The binder covers a mostly helical surface of a plasmid stabilization protein from Hyphomicrobiales, along with neighbouring loops and strands. Aromatic and aliphatic side chains lie among charged residues and histidines on this surface.

Target sequence: MRSIRVSRTFNDQLNALLAYGEERFGRAVAEEKKTLVYAIIRDHLAWFPASHIRDPELGLHFYPVTHTPFTLVYDFDEAELRIHFVLHQRADRGSLDPGDVAW

Starting binder, an 89-residue miniprotein: QSYYELWGSPVSVRILEIDFKGKKYRIPIYHPSPEEEDVLKALEEWLKENGGSMKVLEVKSVSEASKYAPSLKNADPELLAYLEKLYNQ

Structure prediction before any mutation:
Amino acid sequence: MRSIRVSRTFNDQLNALLAYGEERFGRAVAEEKKTLVYAIIRDHLAWFPASHIRDPELGLHFYPVTHTPFTLVYDFDEAELRIHFVLHQRADRGSLDPGDVAW
Amino acid sequence: QSYYELWGSPVSVRILEIDFKGKKYRIPIYHPSPEEEDVLKALEEWLKENGGSMKVLEVKSVSEASKYAPSLKNADPELLAYLEKLYNQ
Repeated sequence: MRSIRVSRTFNDQLNALLAYGEERFGRAVAEEKKTLVYAIIRDHLAWFPASHIRDPELGLHFYPVTHTPFTLVYDFDEAELRIHFVLHQRADRGSLDPGDVAW
Repeated sequence: QSYYELWGSPVSVRILEIDFKGKKYRIPIYHPSPEEEDVLKALEEWLKENGGSMKVLEVKSVSEASKYAPSLKNADPELLAYLEKLYNQ
């Protein structure tokens, strides 16, 4: 199992998404999606990060979290899993710049 | 699915319970992709060939499943190597 590092950008993006979800759908729905995101990072990606789509131009992997509008954007090596961003369905495509991440 | 429908979509979580070499393992499955379903089928067949077994337990929520999140750190090396082979192909 890899150690897990999350960017400050990921934290800000997730918090904004969860605030929207809490306001629109209630706290219970937002908390469930939050728990799911972290559970997938801890219980799946930290062990098996190579099973998902890699963008060769960006050098990043994309994991769409089922039953959420979220996609996790990450890279990894043998020792570490690094979560760069969490994107929502409406914000994907050509706006992603790996250099915009803050750690 | 639309952005709003995905927020309202209920989460389906399963626990994969594996019996292998006299030990039990639990692995949370957070709604698998079609590719992961193929992984689970291959794993079930491999376990049968190697004297193990596998069953799926339904759980009520992600929070409940995460309480049982298994440690694969102490898993049988043969089982862990096969899981890594299946998932990291």

The structures here are computed, and every verdict rests on a prediction about the interface, not on a measured affinity. Each mutant carries one edit and is compared with the parent, the best design up to that point.

## Mutant 1: position 72

L to N at position 72 gives a poorer predicted binder. From a binder loop, leucine rests against the target's W47 and F48, whereas asparagine reaches only W47. A polar amide probably covers this aromatic patch less well, and the parent keeps L72.

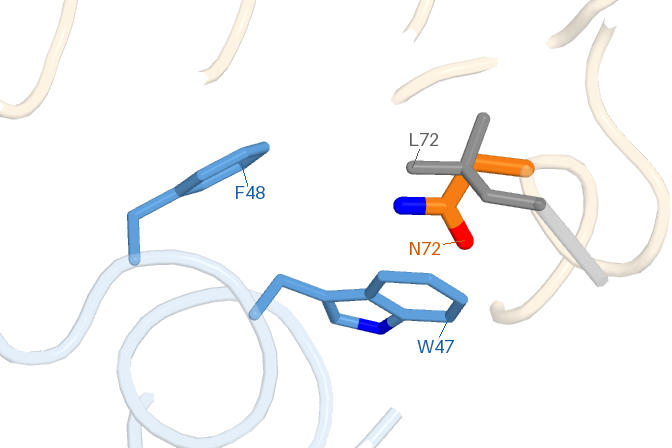
L to N at binder position 72 beside target W47 and F48, with the old side chain gray, the new one orange and target residues blue. The close-ups each come from a single predicted structure, whose polar contacts are dashed; the text follows the consensus of the predictions, so the two can differ.

## Mutant 2: position 11

V to A at position 11 leaves predicted binding about the same. Valine, in a loop, lies against the target's E32 and L36. Alanine gives up that packing but has a backbone hydrogen bond to E32. The extra nonpolar bulk seems dispensable, but with no gain, V11 stays.

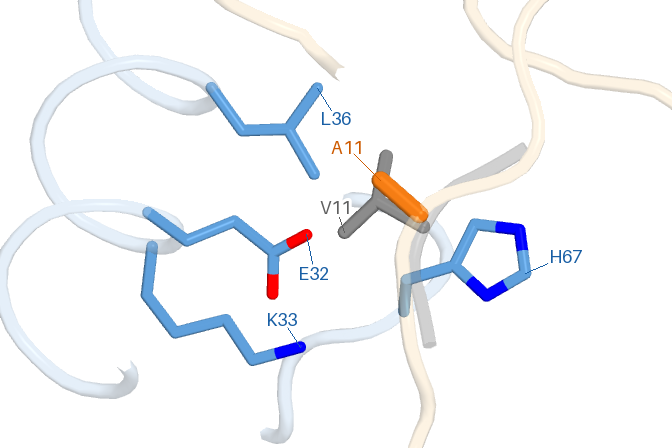
V to A at binder position 11, with target E32, K33, L36 and H67.

## Mutant 3: position 32

With P to D at position 32, the mutant is a better predicted binder. The loop proline makes no lasting contact, while aspartate hydrogen-bonds to the target's H67. A carboxylate is a natural partner for a histidine N–H, which plausibly explains the gain. Binder H31 also meets target Y63, and binder S66 gains a backbone hydrogen bond to target R42. This mutant becomes the parent.

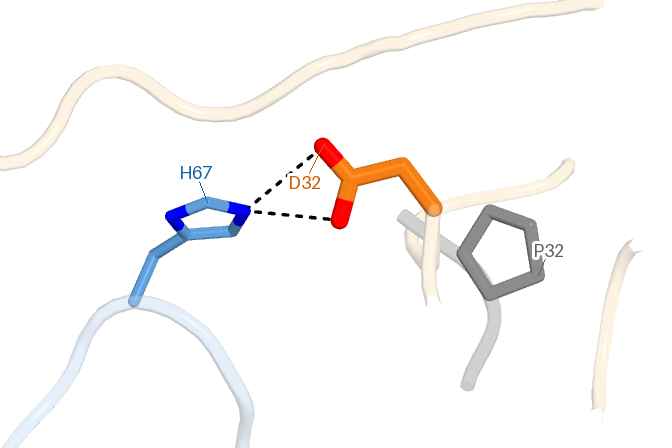
P to D at binder position 32 near target H67, with the old binder laid onto the new pose.

## Mutant 4: position 72

L to Y at position 72 makes no real difference to the prediction. Tyrosine contacts the target's W47 and F48, just as leucine does. Taken with asparagine, this suggests that the site needs enough nonpolar surface to span both rings, whether aliphatic or aromatic. L72 remains.

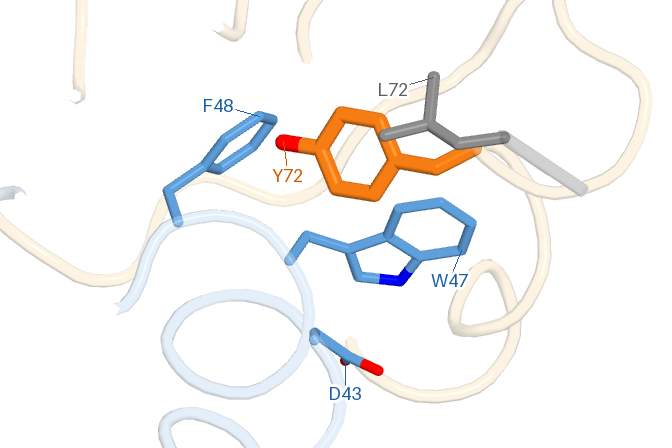
L to Y at binder position 72, with target D43, W47 and F48.

## Mutant 5: position 62

V to L at position 62 yields a comparable predicted binder. In the binder's third helix, valine sits against target T35 and L36, and the longer leucine also reaches E32. Meanwhile binder S66 loses its bond to target R42, and binder P70 leaves target W47. These changes may cancel, and V62 is kept.

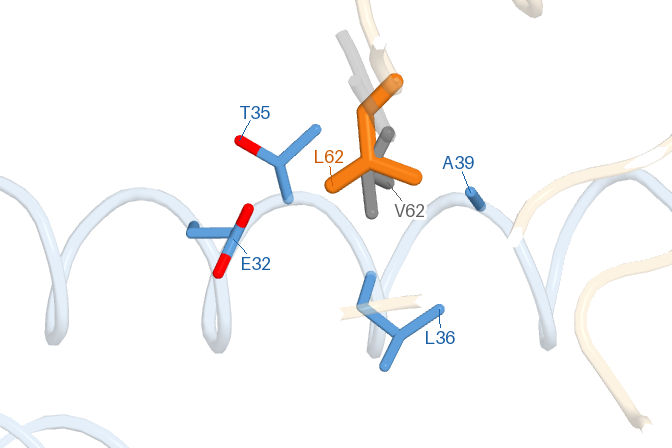
V to L at binder position 62, with target E32, T35, L36 and A39.

## Mutant 6: position 63

After S to K at position 63, predicted binding is essentially unchanged. This serine, also in the third helix, only grazes the target's T35, and lysine finds no consistent partner. The added charge apparently has little to act on, so the edit is dropped.

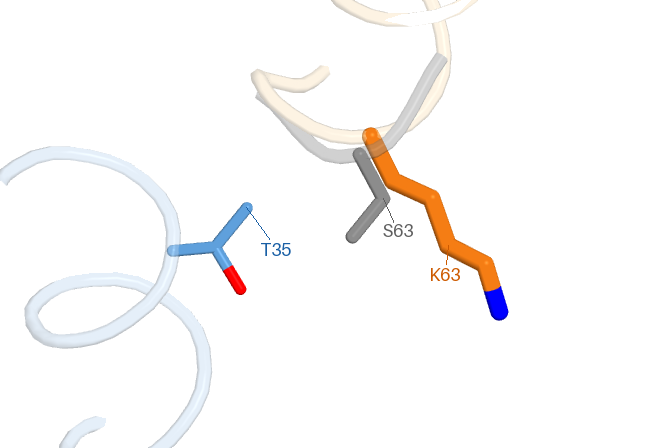
S to K at binder position 63, with target T35.

## Mutant 7: position 30

Y to W at position 30 produces a poorer predicted binder. Both rings lie against target L36, A39, I40 and D43, but only tyrosine hydrogen-bonds to D43. The mutant also loses the bonds from binder D32 to target H67 and from binder S66 to target R42. The likely reading is that this loop position needs tyrosine's hydroxyl and that a larger ring disturbs other contacts. Y30 stays.

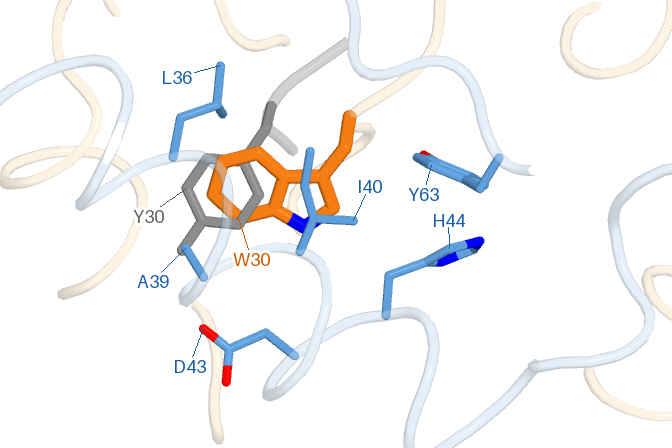
Y to W at binder position 30, with target L36, A39, I40, D43, H44 and Y63.

## Mutant 8: position 70

P to T at position 70 is neither a better nor a poorer predicted binder. The loop proline touches target D43 and W47, and threonine holds on to neither. That packing seems to contribute little, though the parent retains P70.

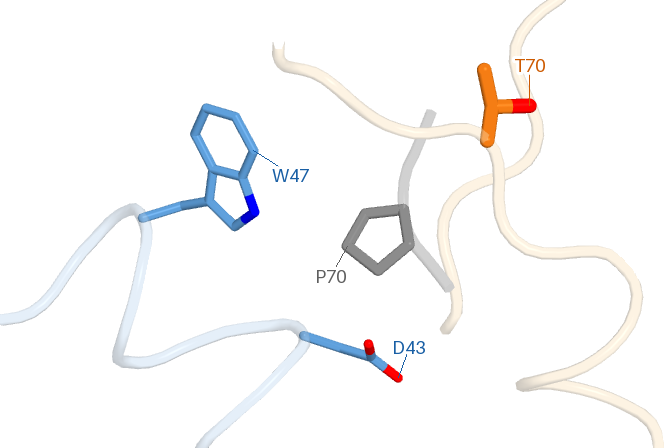
P to T at binder position 70, with target D43 and W47.

## Mutant 9: position 87

A poorer predicted binder results from Y to E at position 87. From the binder's last helix, tyrosine contacts target H44 and F48. Glutamate keeps F48 and adds a backbone hydrogen bond to target S51, but loses H44. A flexible, charged chain is probably a weak substitute for a broad ring against these residues, and the edit is discarded.

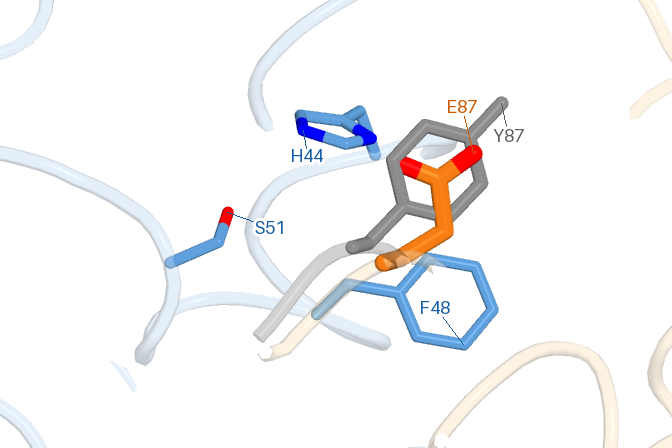
Y to E at binder position 87, with target H44, F48 and S51.

## Mutant 10: position 31

H to I at position 31 leaves the mutant level with the parent in predicted binding. The loop histidine touches and hydrogen-bonds to target Y63. Isoleucine cannot make that bond and leans on target H44 instead. The exchange looks roughly even, and H31 is kept.

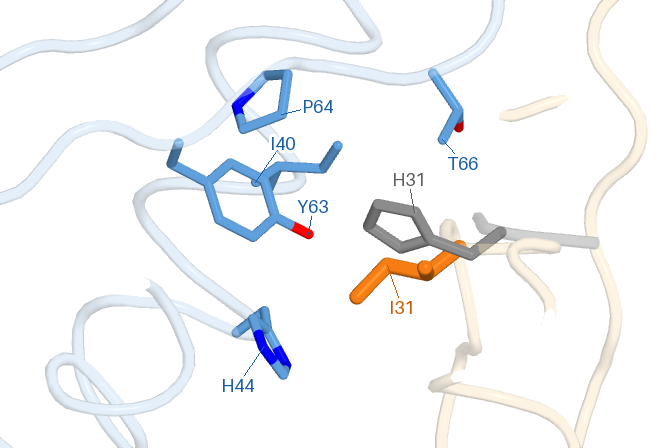
H to I at binder position 31, with target I40, H44, Y63, P64 and T66.

## Mutant 11: position 6

L to Q at position 6 has little effect on the prediction. Leucine, in the binder's first helix, meets target T68 and P69, while glutamine meets only T68. Binder S9 also loses a hydrogen bond to target H67. The position appears to tolerate a polar residue, but L6 stays.

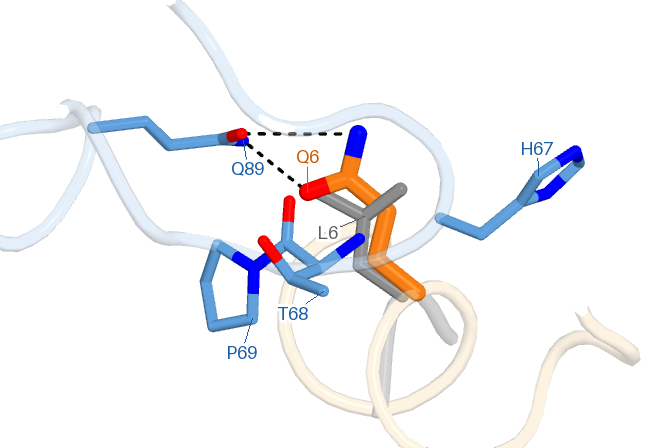
L to Q at binder position 6, with target H67, T68, P69 and Q89.

## Mutant 12: position 69

A to G at position 69 gives a better predicted binder. Either residue, in this binder loop, only brushes target R42 and D43, so the local contacts do not explain the result. Binder P28 gains contact with target D43, perhaps because glycine's backbone freedom lets the binder settle differently. G69 is carried forward.

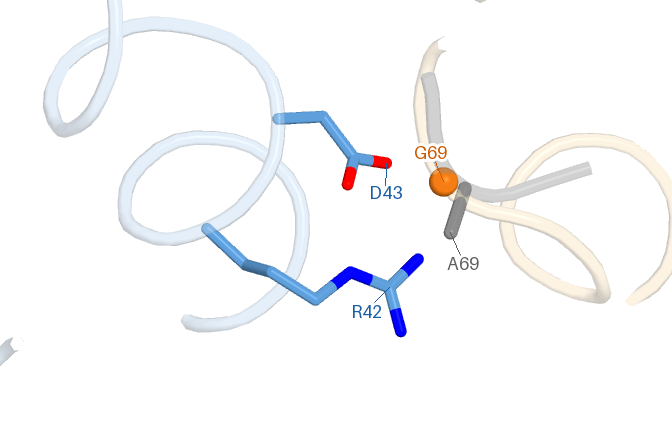
A to G at binder position 69, with target R42 and D43.

## Mutant 13: position 87

With Y to I at position 87, the design is a poorer predicted binder. Like glutamate, isoleucine keeps target F48 and loses H44, and new contacts from binder N88 do not compensate. Since charged and nonpolar replacements both fall short, the ring's reach to H44 is probably what matters. Y87 remains.

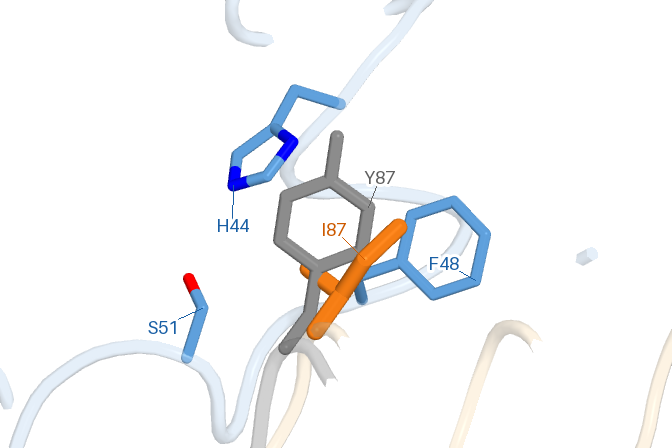
Y to I at binder position 87, with target H44, F48 and S51.

## Mutant 14: position 31

H to Y at position 31 makes a poorer predicted binder. In the current parent, histidine only skims target H44, Y63 and T66. Tyrosine presses against H44 and hydrogen-bonds to it, so the added contacts do not account for the decline. The ring may be too large for this spot, and the edit is not kept.

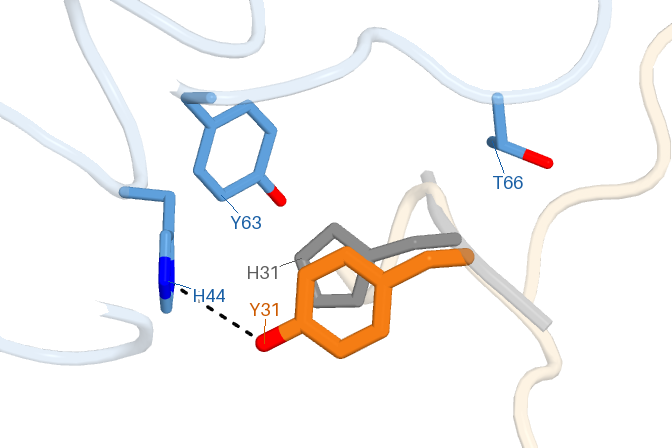
H to Y at binder position 31, with target H44, Y63 and T66.

## Mutant 15: position 32

D to P at position 32, a return to the starting residue, is a poorer predicted binder. Aspartate's packing and hydrogen bond with target H67 both disappear, although binder H31 now touches H67. The reversal supports the inference that this pairing is valuable, and D32 stays.

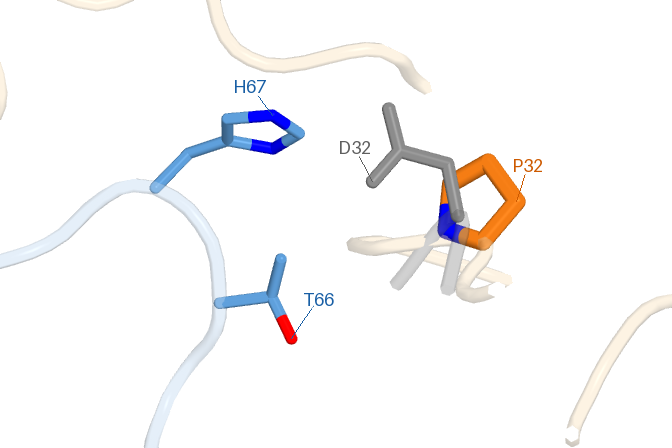
D to P at binder position 32, with target T66 and H67.

## Mutant 16: position 31

From H to N at position 31 comes a better predicted binder. Histidine's faint contacts give way to a hydrogen bond from asparagine to target Y63. Elsewhere, binder Y4 reaches target R24, and binder Y87 gains packing and a backbone-to-backbone hydrogen bond with target S51. With isoleucine neutral and tyrosine unfavorable, a compact polar group aimed at Y63 seems to fit best, though the distant changes may contribute. This is the new parent.

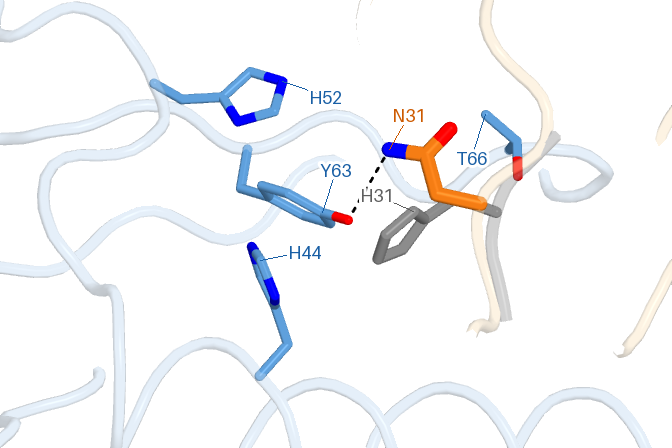
H to N at binder position 31, with target H44, H52, Y63 and T66.

## Mutant 17: position 68

Y to L at position 68 gives an equivalent predicted binder. Both residues sit in a loop at the fringe of the interface, scarcely reaching target R42 and D43, which probably explains the indifference. Y68 is retained.

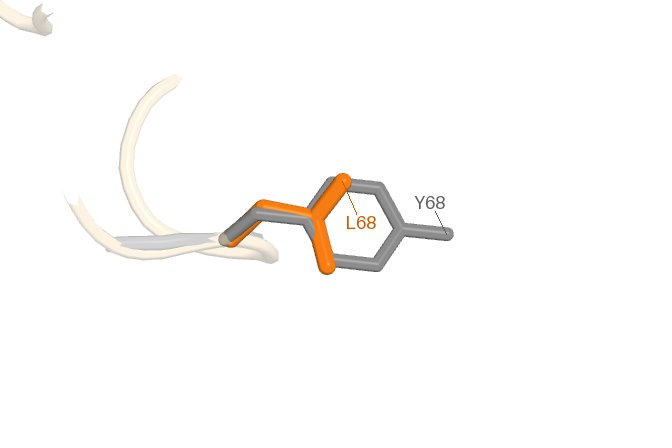
Y to L at binder position 68, with no target residue close enough to be drawn.

## What the target wants

The best design is mutant 16, which combines P to D at position 32, A to G at position 69 and H to N at position 31. It is a far better predicted binder than the start, and its interface is modelled with confidence.

Final sequence: QSYYELWGSPVSVRILEIDFKGKKYRIPIYNDSPEEEDVLKALEEWLKENGGSMKVLEVKSVSEASKYGPSLKNADPELLAYLEKLYNQ

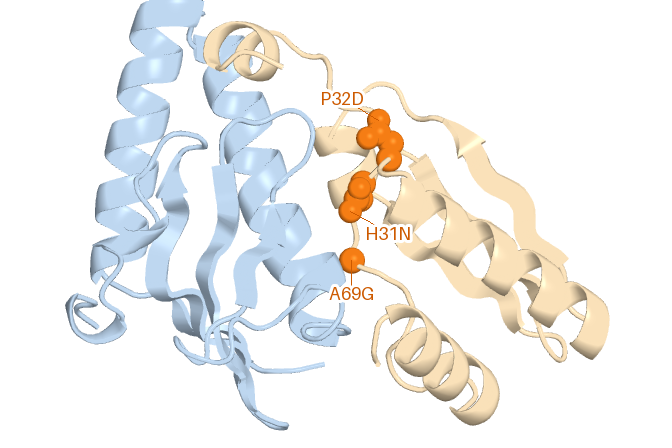
The final complex, with the target pale blue, the binder pale orange and side chains that differ from the start as orange spheres.

The predictions favor nonpolar cover for the target's exposed rings and aliphatic patches. Binder W7 nestles among target residues including L17, Y20, F25, P69 and F70, supported by binder Y3 and Y4, although none of these binder positions was edited. Binder Y30 lies across target L36, A39 and I40 while hydrogen-bonding to D43. Target W47 and F48 suit leucine or tyrosine at binder position 72, and target H44 and F48 suit tyrosine at position 87.

In the binder's loops, the predictions favor short polar side chains with specific partners: N31 for target Y63 and D32 for target H67. They also favor glycine at 69, for reasons that remain unclear. Binder positions 6, 11, 62, 63, 68 and 70 tolerate the substitutions tried. The choices they disfavor are larger rings at 30 and 31, proline at 32, asparagine at 72, and glutamate or isoleucine in place of the ring at 87.